Researcher: The nanobody covers a helical face of a four helix bundle protein from the Parcubacteria group, a surface mixing charged side chains, serines and leucines.

The target sequence: MVETKRKILNFTDLIAYKSSHSLVLKVYEFSKKFPADERFALTNQIRRAAISITSNIAEGFSRQTSNDKSHFYCMAKGSLTELESQLLISKDLGYLNITDHSSLGDLLKDTARLISGLIRSANNR

The starting nanobody, numbered sequentially rather than by an antibody scheme: DVQLQESGGGLVQAGGSLRLSCAASGSTDSIIVMGWWRQAPGKEREFVARIHLGGFTKLADSVKGRFTISIDSAENTLALQMNRLKPEDTAVYYCFAEDINEYWGQGTQVTVSS

Co-folded model of the target and the binder:
């Protein structure tokens, strides 16, 4: 089955956005279990990194020029890498078990490929 | 709330094929990942395959090259094509779907005889 480009009317229609949104919700859910003394440290940082992914995709979608679009999509990719590092730290500190880290890692990898696709699309004008 | 309904299980001879289906209904708009796990008698449930809404798939090493996972987004239906089945594939196969929560089907029995 082939999805056509005419189905993309809003940033919420982008598969990259849908995948990133799911990732944000999971980060919030898993980080609820983090120790209370991380509330204004790792928990805060990981949630901000996750939200920055979706925010930058939405911003890039709304921009007019290839350079502006690519800039925000690259920032989304950077925030995703920051989140990846923070999830690894969370696992190594014992806040996130190996199974949950692996599941989030799979979703991260899929999301990274989608954002890279947005960057290529923006640059290929 | 998401409901999952499996079908397609049954008895098949070794070397044969089966196609499992899983229909999702309810509040499915937020589901990004669907897949299959299986549980043989006396063993822990094990991962079989998953598919992301973007079409990216992952299969367990034990089924790579034999099983194919796919999704029909128009009918919101997940499929698992199982070829060259072995007695070791005998298990209850569970459909799952995931958003913030995990949703599981009731399971469908697959029995592979020699």
């Amino acid at each position: 089955m082939v999805e056509t480009k005419r189905k993309i009317l809003n940033f919420t229609d982008l598969i990259a956005y849908k995948s990133s949104h799911s990732l944000v919700l999971k980060v919030y859910e898993f980080s609820k279990k983090f120790p209370a003394d991380e509330r204004f440290a790792l928990t805060n940082q990981i949630r901000r990194a996750a939200i920055s992914i979706t925010s930058n995709i939405a911003e890039g979608f709304s921009r007019q020029t290839s350079n502006d679009k690519s800039h925000f999509y690259c920032m989304a990719k950077g925030s995703l890498t920051e989140l990846e590092s923070q999830l690894l730290i969370s696992k190594d500190l014992g806040y996130l078990n190996i199974t949950d880290h692996s599941s989030l890692g799979d979703l991260l990898k899929d999301t990274a490929r989608l954002i890279s696709g947005l960057i290529r699309s923006a640059n290929n004008r | 709330d998401v409901q999952l309904q499996e079908s397609g299980g049954g008895l098949v001879q070794a070397g044969g094929s089966l196609r499992l289906s899983c229909a999702a209904s309810g509040s499915t708009d937020s589901i990004i990942v669907m897949g299959w796990w299986r549980q043989a008698p006396g063993k822990e449930r094990e991962f079989v395959a998953r598919i992301h809404l973007g079409g990216f798939t992952k299969l367990a090493d034990s089924v790579k090259g034999r099983f194919t996972i796919s999704i029909d987004s128009a009918e919101n239906t997940l499929a698992l094509q199982m070829n060259r089945l072995k007695p070791e594939d005998t298990a209850v196969y569970y459909c799952f779907a995931e958003d913030i929560n995990e949703y599981w089907g009731q399971g469908t029995q697959v029995t592979v005889s020699s």

Modeller: All structures and outcomes here come from computation, not from an assay. Each mutant is compared with the parent sequence, the best design so far.

Researcher: Up, down or flat: how does the nanobody mutation K58→G affect binding?

Modeller: Sharply down, in the prediction. K58 in CDR2 forms a salt bridge with target D106. Glycine removes it and no reliable complex emerges, which suggests that the pairing matters.

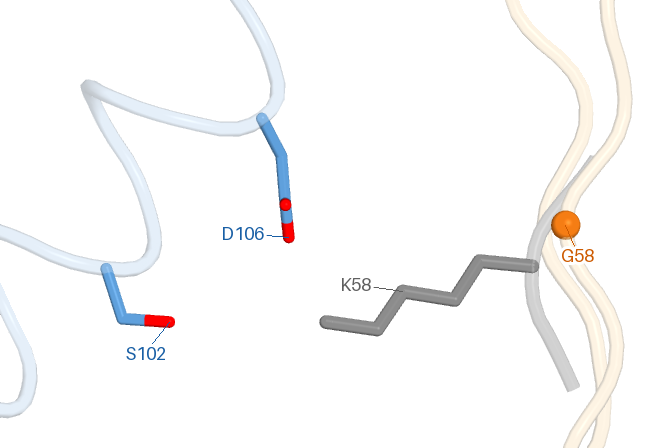
K58→G near target S102 and D106, with the old side chain gray, the new one orange and target residues blue. These views use one predicted model apiece and draw its polar contacts as dashes; the description keeps to bonds found in a majority of the models.

Researcher: Does I100→A help or hurt?

Modeller: Neither, as modelled. In CDR3, isoleucine rests against target E29, whereas alanine meets target L25, and nanobody I32 gains contact with target S19. The larger side chain seems dispensable, but the parent stays.

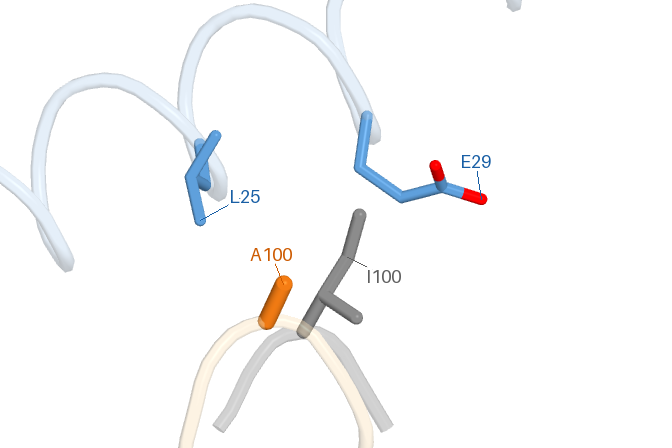
I100→A with target L25 and E29.

Researcher: Should G54→A go into affinity maturation?

Modeller: Yes, it is predicted to boost binding. This CDR2 glycine only grazes target I15, while alanine lies against target L114, plausibly filling a small hydrophobic gap. Nanobody I31 and R50 gain contacts with target M1 and D106 respectively, and I100 leaves target E29. A54 enters the parent sequence.

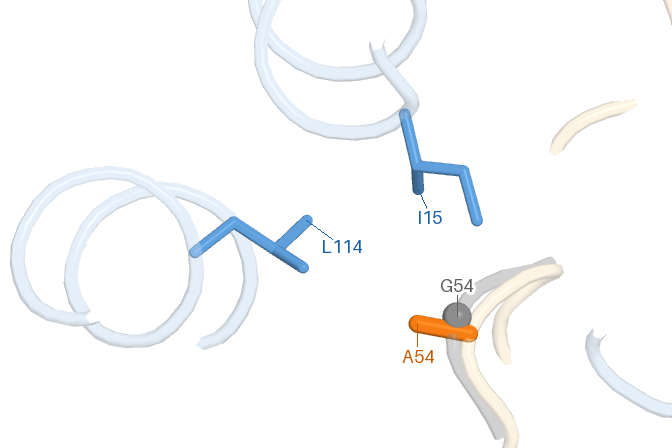
G54→A with target I15 and L114.

Researcher: Is binding enhanced by L53→Q/G55→Y/I100→R?

Modeller: No, predicted binding is greatly diminished. In the parent, L53 touches target M1, G55 has no lasting contact, and I100 meets target L25. The mutant has no dependable placement. Making two hydrophobic contacts polar could be costly, as could replacing a loop glycine, but the effects can't be separated.

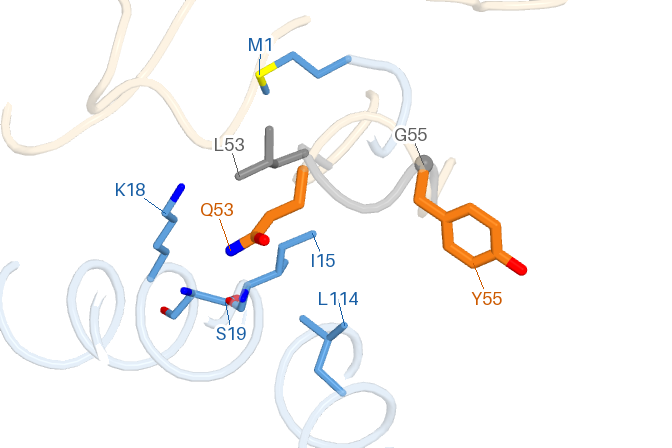
L53→Q and G55→Y laid onto the parent's pose, with target M1, I15, K18, S19 and L114.

Researcher: Which way does I32→V/I51→L/L53→Y move binding?

Modeller: Down, by the prediction. I32 in CDR1 sits against target K18 and S22, and valine keeps only S22. Position 51 stays off the target, Y53 trades target M1 for I15, and nanobody I31 also loses M1. No single mutation can be blamed.

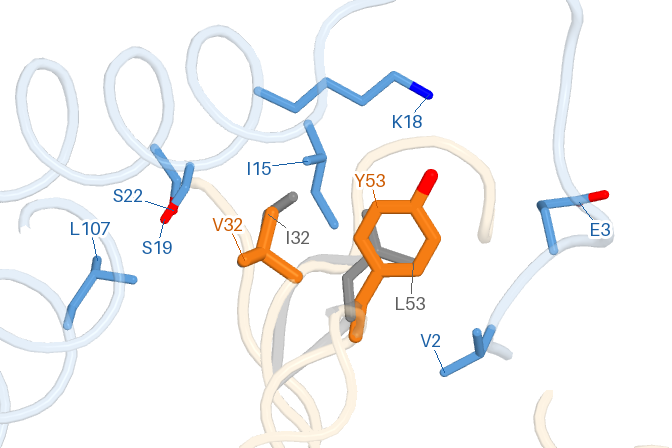
I32→V and L53→Y with target V2, E3, I15, K18, S19, S22 and L107.

Researcher: Does I32→V alone help or hurt?

Modeller: Neither, computationally, so the parent keeps isoleucine. Valine gives up target K18 but touches S19 and S22. The previous drop therefore probably involves I51→L, L53→Y or the combination.

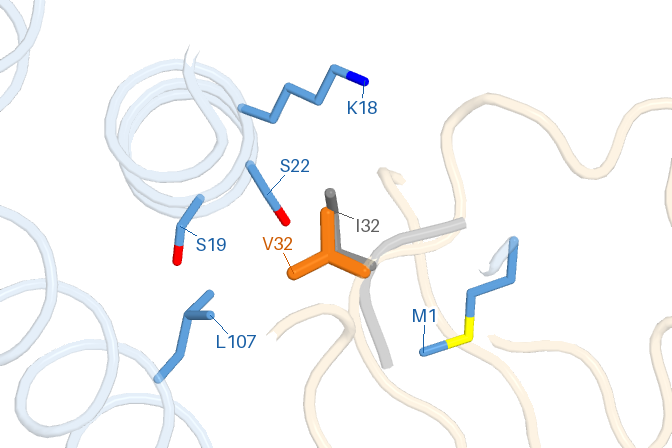
I32→V with target M1, K18, S19, S22 and L107.

Researcher: Is I32→Y/V33→L/E98→D worth taking forward?

Modeller: No, it is expected to undermine binding badly. In the parent, I32 meets target K18 and S22, V33 has no stable contact, and E98 forms a salt bridge with target K26. The mutant's position is unresolved. Extra CDR1 bulk or aspartate's shorter reach might be responsible.

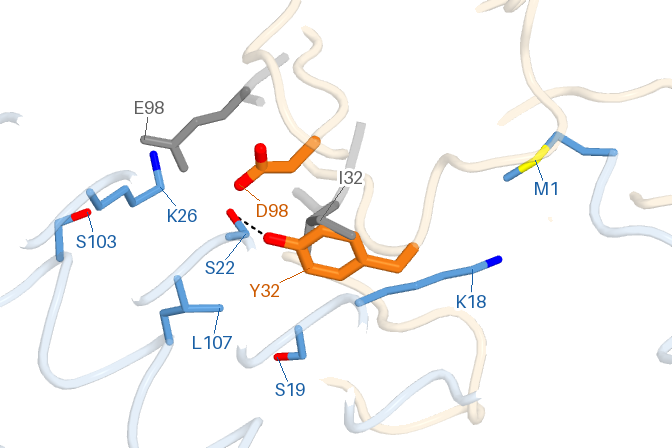
I32→Y and E98→D with target M1, K18, S19, S22, K26, S103 and L107.

Researcher: Is binding enhanced by R50→K?

Modeller: No, the prediction is essentially unaltered, and R50 stays. This CDR2 arginine touches target D106 and pairs with D110, while lysine pairs with D106. Either positive side chain apparently suits this acidic patch.

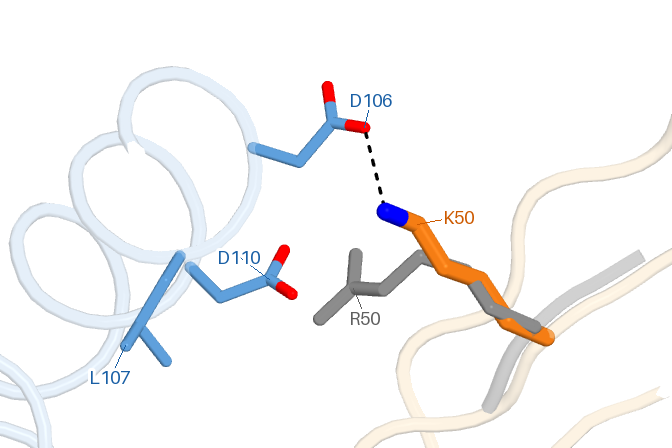
R50→K with target D106, L107 and D110.

Researcher: Up, down or flat for E98→Y?

Modeller: Down, as computed. Tyrosine in CDR3 still touches target K26 and hydrogen-bonds to target S103, but the salt bridge is gone. Nanobody I100 gains a backbone hydrogen bond to K26, while I31, L53 and I71 lose target M1. The new bonds seem not to repay those losses.

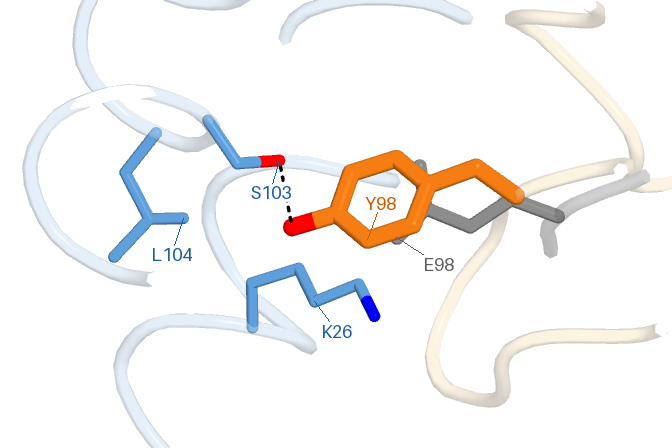
E98→Y with target K26, S103 and L104.

Researcher: Does A54→K help or hurt?

Modeller: It hurts the prediction severely. Alanine fits against target L114, but with lysine no trustworthy complex forms. A long, charged side chain probably suits this hydrophobic spot poorly.

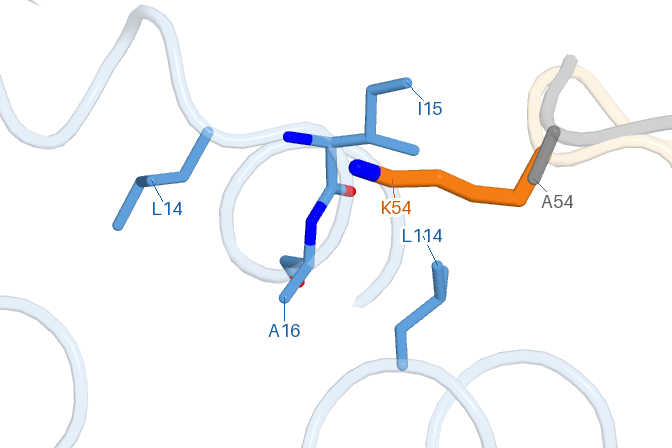
A54→K laid onto the parent's pose, with target L14, I15, A16 and L114.

Researcher: Should L53→Y/F56→N/K58→R go into maturation?

Modeller: No, predicted binding falls steeply, leaving no credible pose. The parent's L53 touches target M1, F56 spans target D110, R113 and L114, and K58 pairs with target D106. Losing the broad aromatic ring is a plausible cause, but it isn't isolated.

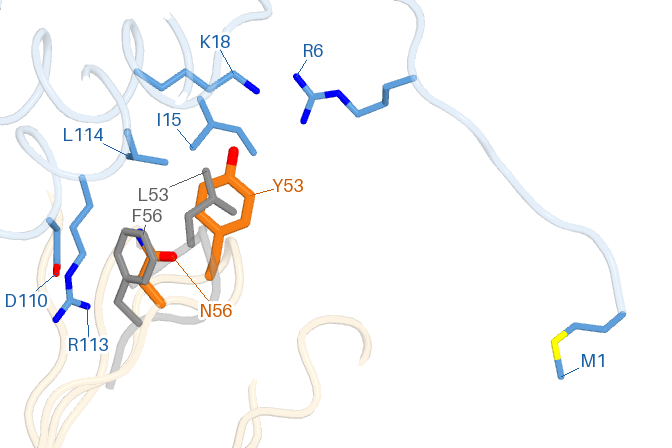
L53→Y and F56→N with target M1, R6, I15, K18, D110, R113 and L114.

Researcher: Does I32→W enhance binding?

Modeller: No, it is greatly diminished in the model. Isoleucine lies against target K18 and S22, whereas the tryptophan mutant can't be placed reliably. The large ring probably lacks room against the helix.

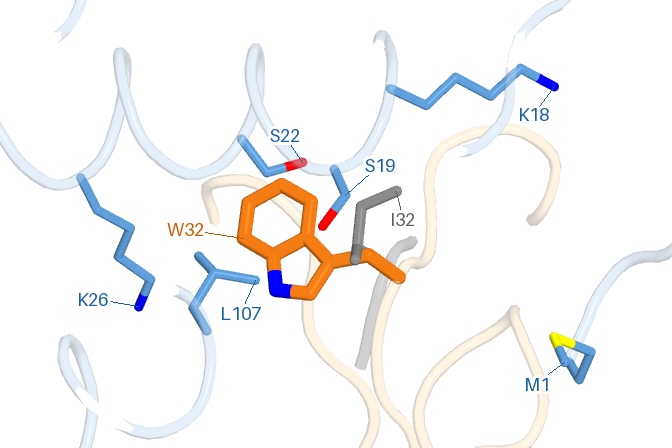
I32→W with target M1, K18, S19, S22, K26 and L107.

Researcher: Up, down or flat for D99→Q/I100→A/E102→R?

Modeller: Up, in the prediction, so all three CDR3 mutations join the parent sequence. D99 skims target K26, and glutamine skims both S22 and K26. A100 keeps isoleucine's contact with target L25. Position 102, previously unengaged, hydrogen-bonds to target S103 as arginine, while nanobody I31 loses target M1. I100→A was neutral in an earlier parent, hinting that the other two matter, though neither is tried alone.

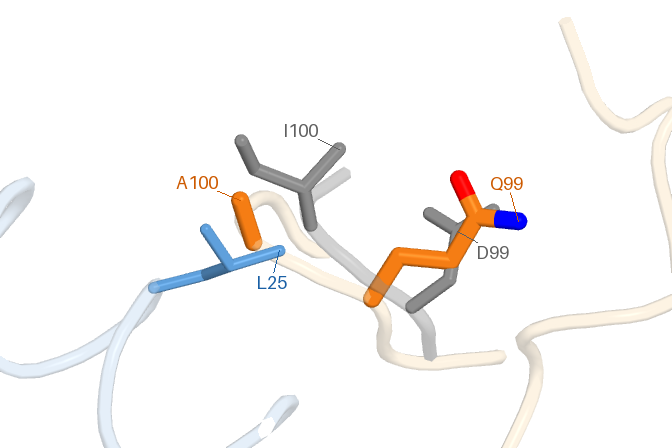
I100→A and D99→Q with target L25.

Researcher: Does V33→M help or hurt?

Modeller: It hurts badly, as modelled. Valine in CDR1 brushes target L107, methionine also brushes D110, and nanobody R50 loses its contact with target D106. The longer side chain may disturb the charge pairing nearby, though such small contact changes hardly explain the drop.

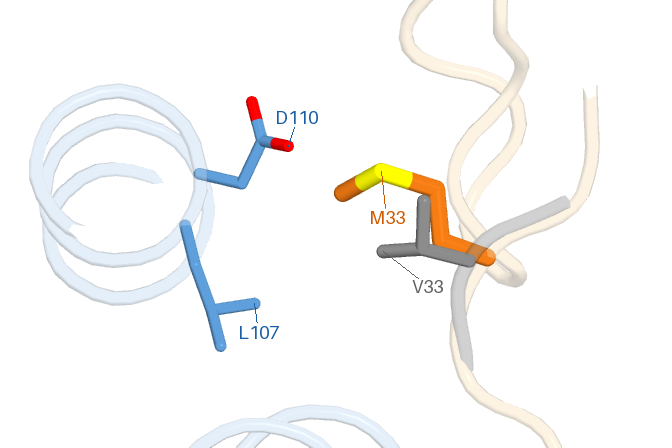
V33→M with target L107 and D110.

Researcher: Should N101→R go forward?

Modeller: It's optional, as predicted binding seems unaffected, and the parent keeps N101. This CDR3 asparagine only grazes target E29. Arginine forms a salt bridge there but approaches the positive target K32, and nanobody E98 loses some contact with target K26. Gain and cost may cancel.

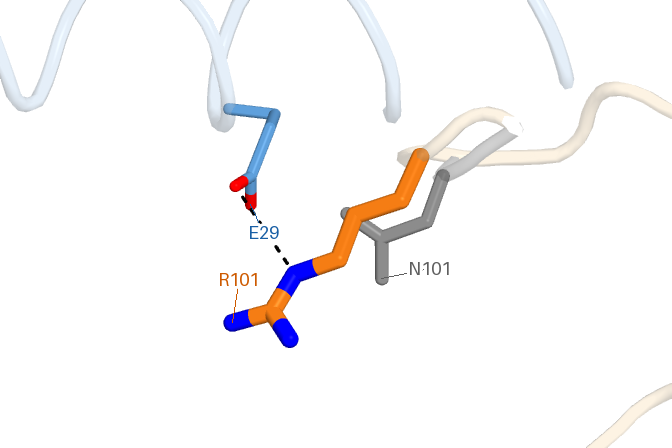
N101→R with target E29.

Researcher: Is binding enhanced by I32→N?

Modeller: No, it is predicted to diminish. Isoleucine covers target K18, S19 and S22. Asparagine still touches K18 and hydrogen-bonds to its backbone and to S22. Polar groups must shed water to make such bonds, so a compact hydrophobic side chain may serve better.

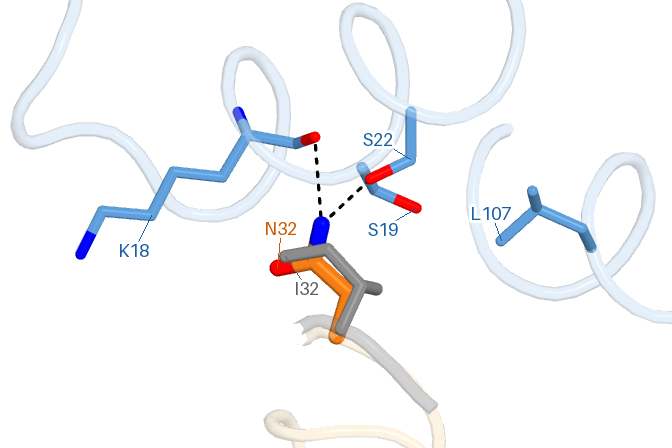
I32→N with target K18, S19, S22 and L107.

Researcher: Up, down or flat for I31→R?

Modeller: Up, as computed, and R31 enters the parent sequence. Neither side chain at this CDR1 position holds a lasting target contact, although nanobody Q99 now settles against target S22 and L25. Any effect is presumably indirect, and the contacts don't reveal how.

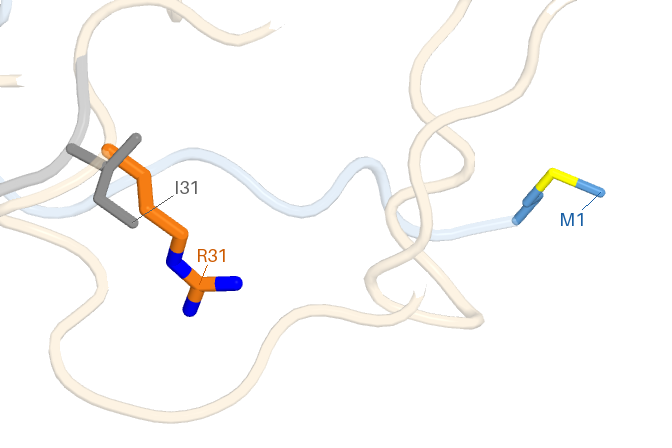
I31→R with target M1.

Researcher: Which design is best overall?

Modeller: The one carrying I31→R/G54→A/D99→Q/I100→A/E102→R. Its predicted binding is far better than the starting nanobody's, and its interface is modelled with confidence.

Its sequence: DVQLQESGGGLVQAGGSLRLSCAASGSTDSRIVMGWWRQAPGKEREFVARIHLAGFTKLADSVKGRFTISIDSAENTLALQMNRLKPEDTAVYYCFAEQANRYWGQGTQVTVSS

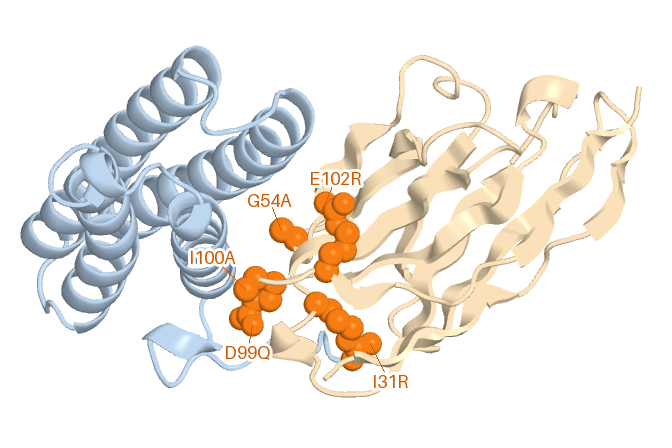
The final complex, with the target pale blue, the nanobody pale orange and side chains that differ from the start as orange spheres.

Researcher: So what does this target want from a binder?

Modeller: The predictions favor complementary charges: nanobody K58 at target D106, arginine or lysine at 50 beside target D106 and D110, and E98 at target K26. They also favor compact hydrophobic side chains, with isoleucine or valine at 32 against the target helix around S22, valine at 33, and alanine at 54.

In the final model, nanobody F56 covers target D110, R113 and L114, L53 meets target I15, and Q99 and A100 rest on target L25. H52 hydrogen-bonds to target S19, and framework W37 touches target T99, though neither is varied. R31 and R102 come with predicted gains but have no clear role in that final interface.

The predictions argue against large rings or asparagine at 32, methionine at 33, lysine at 54, and removing the charge at 58 or 98. An added hydrogen bond or salt bridge is not enough by itself, since fit and neighbouring charges also appear to count.